Nanobody swaps against Candida glabrata FK506-binding protein 2

The nanobody covers a hydrophobic pocket on FK506-binding protein 2 from Candida glabrata, along with its rim. Aromatic and aliphatic side chains line the pocket, with a charged patch on one side and a glycine-rich loop on another. Nothing here has been measured: all structures and outcomes are computed predictions.

Target sequence: SKSKSDGLKFEITKKIPISKCKLKALPGDMVSVHYTGSLAENGKVFDSSLRRNEPIQFKLGAGQVIAGWEQGITGMCLGEKRTLHIPPELAYGSRGAGGVIPPNAVLDFDVELVDIARN

Starting nanobody: EVQLVESGGGLVQPGGSLRLSCAASGFLDDFSYMAWYRQAPGKGRELVAGIDIDGDTNYADSVKGRFTISRDNAKNTLYLQMNSLRPEDTAVYYCAALKYVVLRPDVEPDYWGQGTLVTVSS

Computed backbone of the complex, before any changes:
């Protein structure tokens, strides 16, 4: 745990044994992720790919998602699940995001890495 | 492809009421958040009211108690009931929807309507 830091904290909630970890997510990969995002303050869910039964796909390391996701997903084994605890400076900071994310919000994400496409 | 089409704008006297509608071509349950924004002449676009998938609402301080956002999933329609209208409510009102919150560092609605003009004038 990085309890004395403002940085990302996470727990692995489904570990992939080393012998079964075929691929790890690296910058430059196109990754597909199932997720549920909630406000740490009150547990309110603000977004979930599971409601749509459709993972989000993005290029890791390209600035397409918040910094906490880039840090928390890099190094995941294919099939791994994590809970990410993202401080506001790695998310939406003091400005928040319209009416969805309040200022200075700590965000919790349950994430599952469901695909890696590497060329 | 999702399309959002606003209607119900017009000219109204101070103290009057209008109900704006936003018809969506897709299912409203696909969006994490839907909202009404407005843009007065010479000003930036501002959030007026929002509603999330759970039905929880939020409002700009300037409209609390006067405006009510709601949705009807059976009709795929988002509404804004505007009561006790004031001249400062004059603006183009936009319906907007956000499918993915986490996609980008600066969360902006993914879909926008073309807007409907509301003019509050005596």
């Amino acid at each position: 745990s990085k309890s004395k830091s403002d940085g990302l904290k996470f727990e692995i909630t489904k570990k992939i044994p080393i012998s079964k970890c075929k691929l790890k997510a690296l910058p430059g990969d196109m990754v597909s992720v199932h997720y549920t995002g909630s406000l740490a303050e009150n547990g309110k869910v603000f977004d979930s790919s599971l409601r749509r039964n459709e993972p989000i796909q993005f290029k890791l390391g390209a600035g397409q998602v918040i910094a906490g996701w880039e840090q928390g997903i890099t190094g995941m084994c294919l099939g791994e699940k994590r809970t990410l605890h993202i401080p506001p400076e790695l998310a939406y900071g003091s400005r928040g995001a319209g009416g969805v994310i309040p200022p200075n919000a700590v965000l919790d994400f349950d994430v599952e890495l469901v695909d890696i496409a590497r060329n | 492809e999702v399309q959002l089409v606003e209607s119900g704008g017009g000219l109204v006297q101070p103290g009057g009421s209008l109900r704006l509608s936003c018809a969506a071509s897709g299912f409203l349950d696909d969006f994490s958040y839907m909202a009404w924004y407005r843009q007065a002449p010479g000003k930036g676009r501002e959030l007026v009211a929002g509603i999330d998938i759970d039905g929880d609402t939020n409002y700009a301080d300037s409209v609390k108690g006067r405006f009510t956002i709601s949705r009807d999933n059976a009709k795929n329609t988002l509404y804004l009931q505007m009561n006790s209208l004031r001249p400062e409510d004059t603006a183009v009102y936009y319906c907007a929807a956000l499918k993915y919150v986490v996609l980008r560092p600066d969360v902006e609605p993914d879909y926008w309507g073309q807007g409907t003009l509301v003019t509050v004038s005596s």

Numbering runs sequentially along each chain, without an antibody scheme. The starting design, which is the first lead, reaches into the pocket with Val101 and Val102 of CDR3. Each mutant is made from the current lead, and every swap is in the binder.

The first mutant has tyrosine in place of Asp52, which forms a salt bridge from CDR2 to target Lys44, and leucine in place of Val107, which rests on target Tyr92 and Ala97. It is predicted to keep the lead's affinity and is not adopted. Tyr52 lies against target Lys44, Phe46 and Val100 and hydrogen-bonds to the glycine-rich loop, while Leu107 keeps the valine's partners. All three salt bridges to target Lys44 disappear, perhaps cancelling the gains.

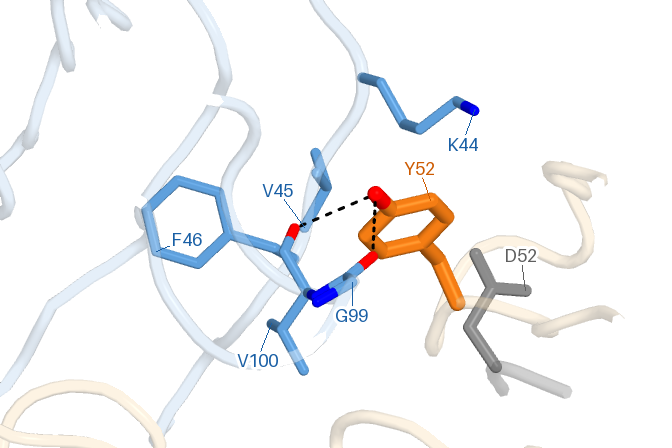
Tyrosine (orange) in place of Asp52 (gray), with target Lys44, Phe46, Gly99 and Val100 in blue. The close-ups each come from a single predicted structure, whose polar contacts are dashed; the discussion ignores those that don't recur across predictions.

Next comes glutamine in place of Lys99, a CDR3 residue that pairs with target Glu54 and touches the like-charged target Arg52. In the model, this mutant seems to bind about as strongly as the current lead, which stays. Its pose is uncertain, but losing an attraction and a repulsion together may even out.

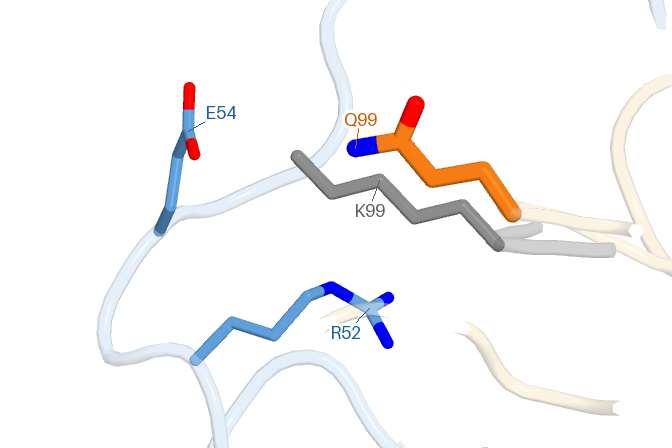
Glutamine in place of Lys99, with target Arg52 and Glu54.

Asparagine in place of the same Lys99 is combined with tryptophan in place of Ile53, which leans from CDR2 on target Arg51. Of the two designs, the better predicted binder is the current lead. The mutant cannot be placed reliably, and neither swap can be singled out.

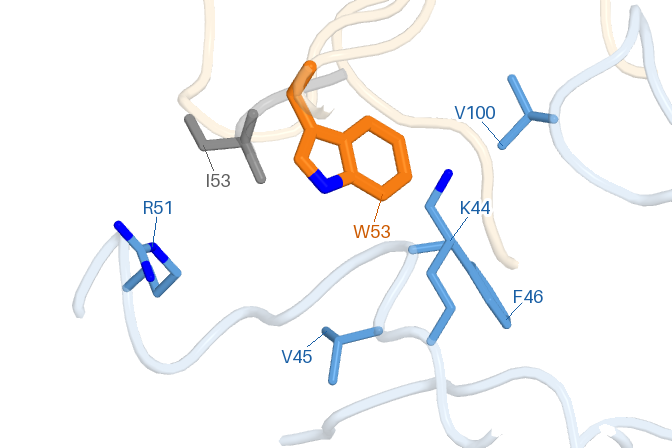
Tryptophan in place of Ile53, with target Lys44, Phe46 and Arg51.

Another mutant has serine in place of Asp30, which grazes target Arg52 from CDR1, and phenylalanine in place of Tyr100, which lies against that arginine from CDR3. Against the current lead, it probably loses on predicted affinity. There is no dependable structure to show why.

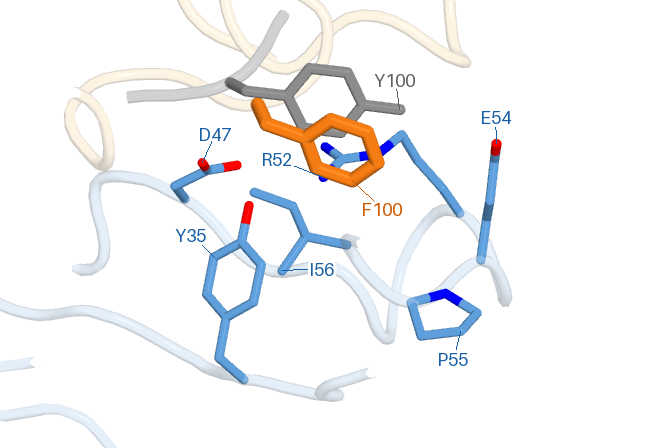
Phenylalanine in place of Tyr100, with target Tyr35, Arg52 and Ile56.

The binder is altered by tyrosine in place of Arg104, whose backbone in CDR3 hydrogen-bonds to target Gln64 and Tyr92. Its modelled grip stays about as it was, so the lead stands. Tyr104 retains the bond to target Tyr92, suggesting that this position works mainly through its backbone.

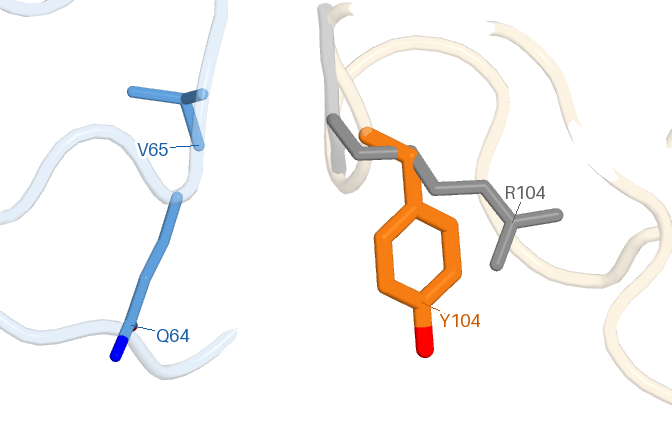
Tyrosine in place of Arg104, with target Gln64 and Val65.

Binder Leu103 touches target Ile56 and shares a backbone hydrogen bond with target Val65. With asparagine in place of Leu103, binding is expected to persist roughly unchanged, and the lead stays. The new contacts are unresolved, but a hydrophobic side chain appears dispensable here.

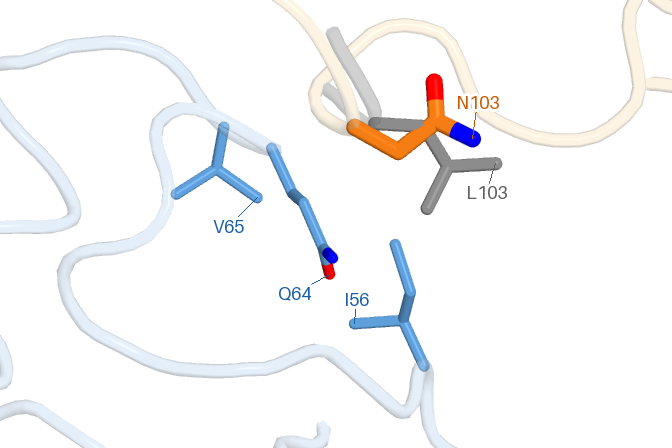
Asparagine in place of Leu103, with target Ile56, Gln64 and Val65.

Aspartate in place of Tyr100 changes the residue lying against target Arg52. This mutant is predicted to lose affinity. No trustworthy pose emerges, though the result suggests that a broad ring suits this spot better than a short acid, even beside an arginine.

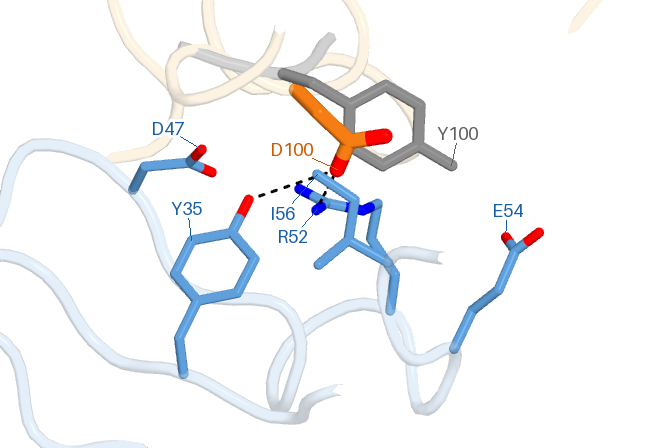
Aspartate in place of Tyr100, with target Asp47, Arg52 and Glu54.

Leucine in place of Tyr33 alters a CDR1 contact with target Gly99 and Val100. The modelled mutant seems to bind less strongly than the current lead. Its placement is unclear; a flat ring may cover the exposed loop backbone better than a branched side chain can.

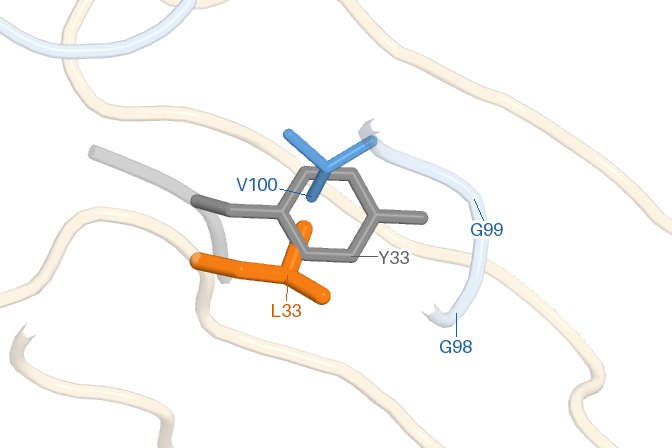
Leucine in place of Tyr33, with target Gly98, Gly99 and Val100.

Glycine in place of Arg104 removes the side chain from the residue bonded to target Gln64 and Tyr92. Neither design is the better predicted binder, and the lead is retained. The pose is unsettled, but the tie again fits a backbone role.

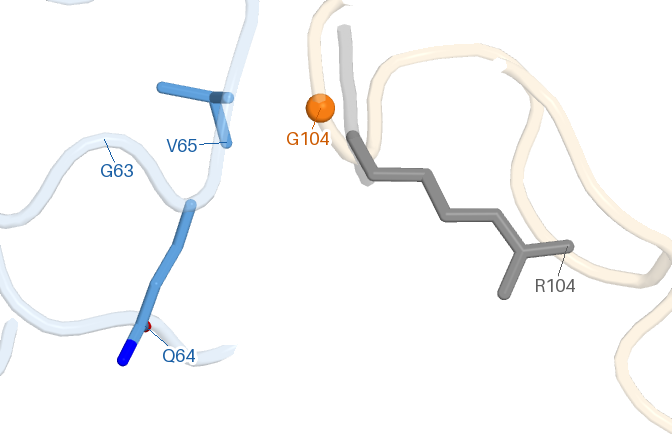
Glycine in place of Arg104, with target Gly63, Gln64 and Val65.

The next mutant has arginine in place of Leu103, the residue contacting target Ile56 and Val65. Against the current lead, it wins on predicted affinity and takes over. Arg103 still touches target Ile56, and its backbone now bonds to target Tyr92, a link that binder Arg104 gives up. Arginine's long stem may preserve leucine's packing while its charged tip suits the rim.

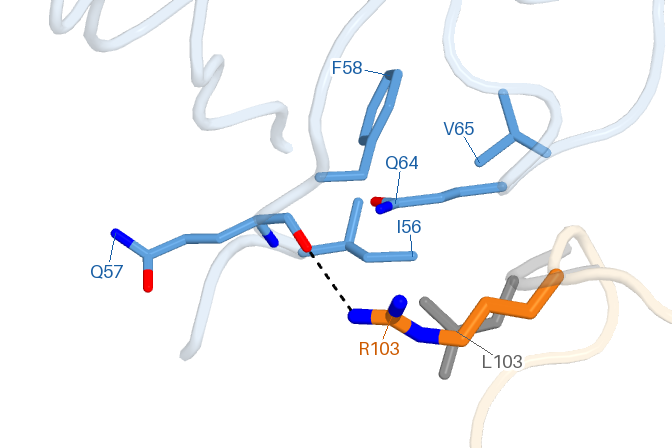
Arginine in place of Leu103, with target Ile56, Gln57 and Val65.

This lead is altered by phenylalanine in place of Tyr100, which now rests on target Arg52 and Ile56. The computed grip is much the same, and the swap is left out. Phe100 keeps both contacts and adds target Tyr35, so the ring probably matters more than the hydroxyl.

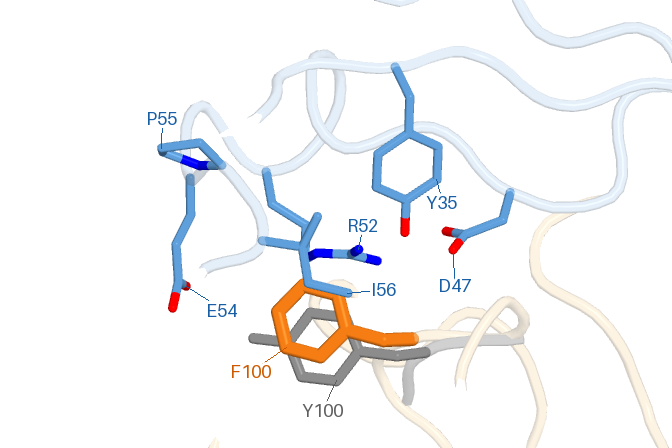
Phenylalanine in place of Tyr100, with target Tyr35, Arg52 and Ile56.

Binder Val107, in CDR3, sits against target Ala97. With glycine in place of Val107, binding is expected to strengthen, and this mutant becomes the current lead. Gly107 only brushes the target, but binder Val101 gains packing against target Tyr92, and binder Pro105 against target Ile66. Glycine's flexibility may let CDR3 settle more snugly.

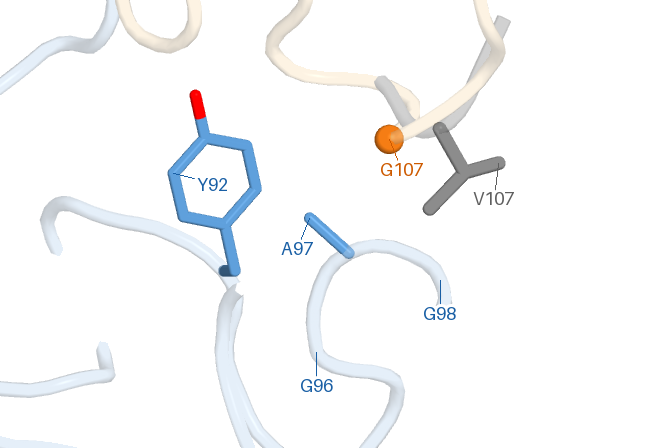
Glycine in place of Val107, with target Tyr92, Gly96, Ala97 and Gly98.

Tryptophan in place of Val102 changes the residue nestled among target Ile66, Trp69 and Phe109. The mutant is predicted to lose a great deal of affinity. Trp102 reaches target Tyr35, Ile56, Phe58 and Val65 but lacks valine's backbone bond to target Ile66, and CDR1 loses contacts with target Asp47 and Arg52. The bulky ring probably changes how the whole binder sits.

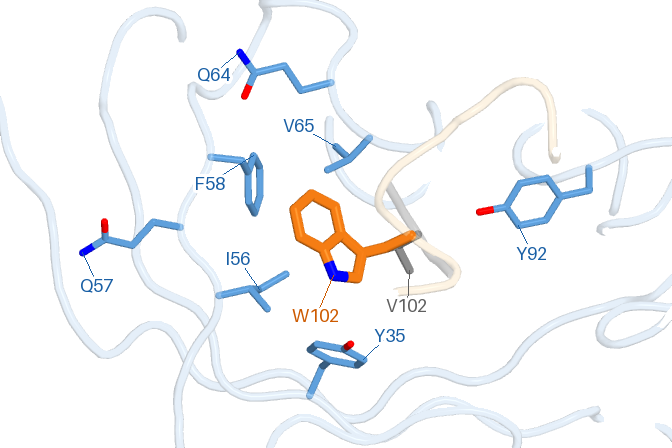
Tryptophan in place of Val102, with target Tyr35, Ile56, Phe58 and Val65.

Phenylalanine in place of Tyr100 returns on the Gly107 lead, where the tyrosine still touches target Arg52 and Ile56. By prediction, it seems to bind about as strongly, so tyrosine stays. The ring again picks up target Tyr35, possibly offset by two hydrogen bonds lost from CDR1.

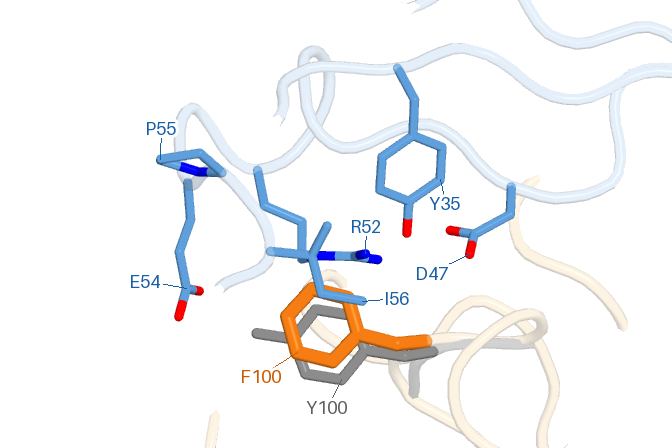
Phenylalanine in place of Tyr100, with target Tyr35, Arg52 and Ile56.

Two CDR3 swaps follow: phenylalanine in place of Leu98, which scarcely reaches target Val100, and serine in place of Arg104, whose backbone bonds to target Tyr92. The better predicted binder is the mutant, and both swaps carry forward. Phe98 lies against target Ala97 and Val100, while Ser104 keeps the backbone bond. Fuller coverage of the loop is a plausible reason, although neither swap is tested alone.

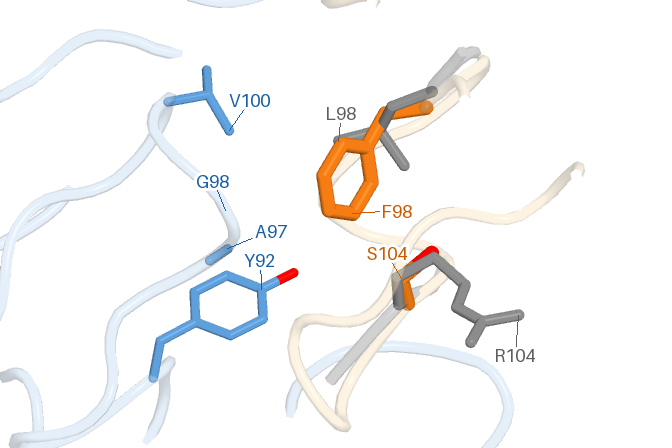
Phenylalanine in place of Leu98 and serine in place of Arg104, with target Tyr92, Ala97 and Val100.

Arginine in place of Asp30, whose backbone bonds to target Arg52, comes with phenylalanine in place of Tyr100, which touches target Arg52 and Ile56. Against the current lead, the mutant loses on computed affinity. Arg30 adds a salt bridge to target Glu54 and Phe100 reaches target Tyr35, but binder Val101 loses touch with target Ile101. Since phenylalanine alone ties on earlier leads, suspicion falls on Arg30 or the combination.

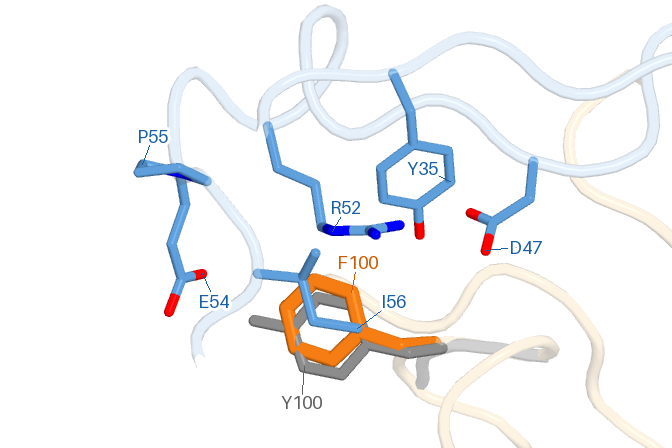
Phenylalanine in place of Tyr100, with target Tyr35, Arg52, Glu54 and Ile56.

The binder is altered at the same two contacts by serine in place of Asp30 and isoleucine in place of Tyr100. Its predicted grip loosens. Ser30 keeps the backbone bond, whereas Ile100 touches target Ile56 without reaching target Arg52. The missing ring may contribute, but so may the missing aspartate.

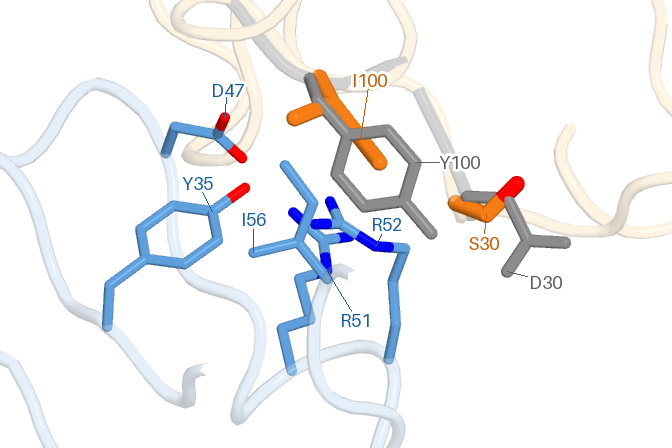
Isoleucine in place of Tyr100 and serine in place of Asp30, with target Arg51, Arg52 and Ile56.

Binder Val102 contacts target Ile66, Trp69 and Phe109, and the backbone of binder Asp106 bonds to target Arg95. With leucine in place of Val102 and glutamate in place of Asp106, binding is expected to weaken sharply. Leu102 stays in the pocket and touches more of its lining, while Glu106 loses the bond. Crowding would fit the tryptophan result, though the two swaps cannot be separated.

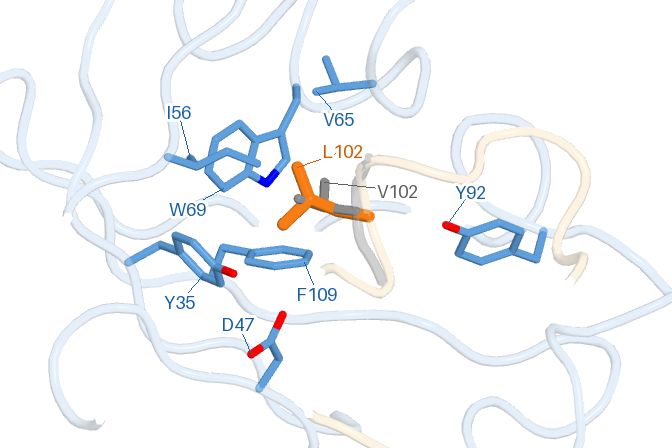
Leucine in place of Val102, with target Tyr35, Ile56, Val65, Trp69 and Phe109.

The best design overall carries Phe98, Arg103, Ser104 and Gly107. It is predicted to bind far better than the starting nanobody, with moderate confidence in the modelled interface.

Final sequence: EVQLVESGGGLVQPGGSLRLSCAASGFLDDFSYMAWYRQAPGKGRELVAGIDIDGDTNYADSVKGRFTISRDNAKNTLYLQMNSLRPEDTAVYYCAAFKYVVRSPDGEPDYWGQGTLVTVSS

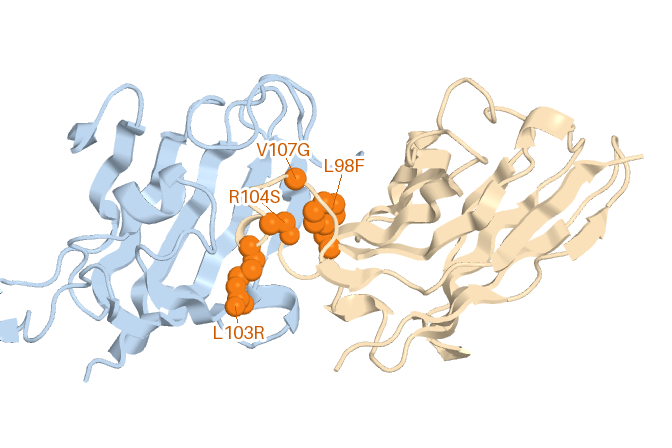
The final complex, with the target pale blue, the binder pale orange and side chains that differ from the start as orange spheres.

The predictions favor a binder that fills this pocket with compact hydrophobic side chains: Val102 against target Ile66, Trp69 and Phe109, and the unvaried Val101 against target Phe46 and Tyr92. Around the pocket they favor rings, with tyrosine or phenylalanine at binder position 100 beside target Arg52 and Ile56, and Tyr33 and probably Phe98 on the glycine-rich loop. Arginine is preferred at binder position 103, where it finally touches target Ile56 and bonds to the backbone of target Gln57, and glycine is preferred at 107. Binder position 104 tolerates very different side chains, while the CDR2 aspartates complement target Lys44 but may be replaceable.

The predictions argue against enlarging binder Val102 or removing the rings at binder positions 33 and 100. More tentatively, they favor keeping binder Asp30, Ile53 and Asp106, each changed only in double mutants that fare worse or probably worse.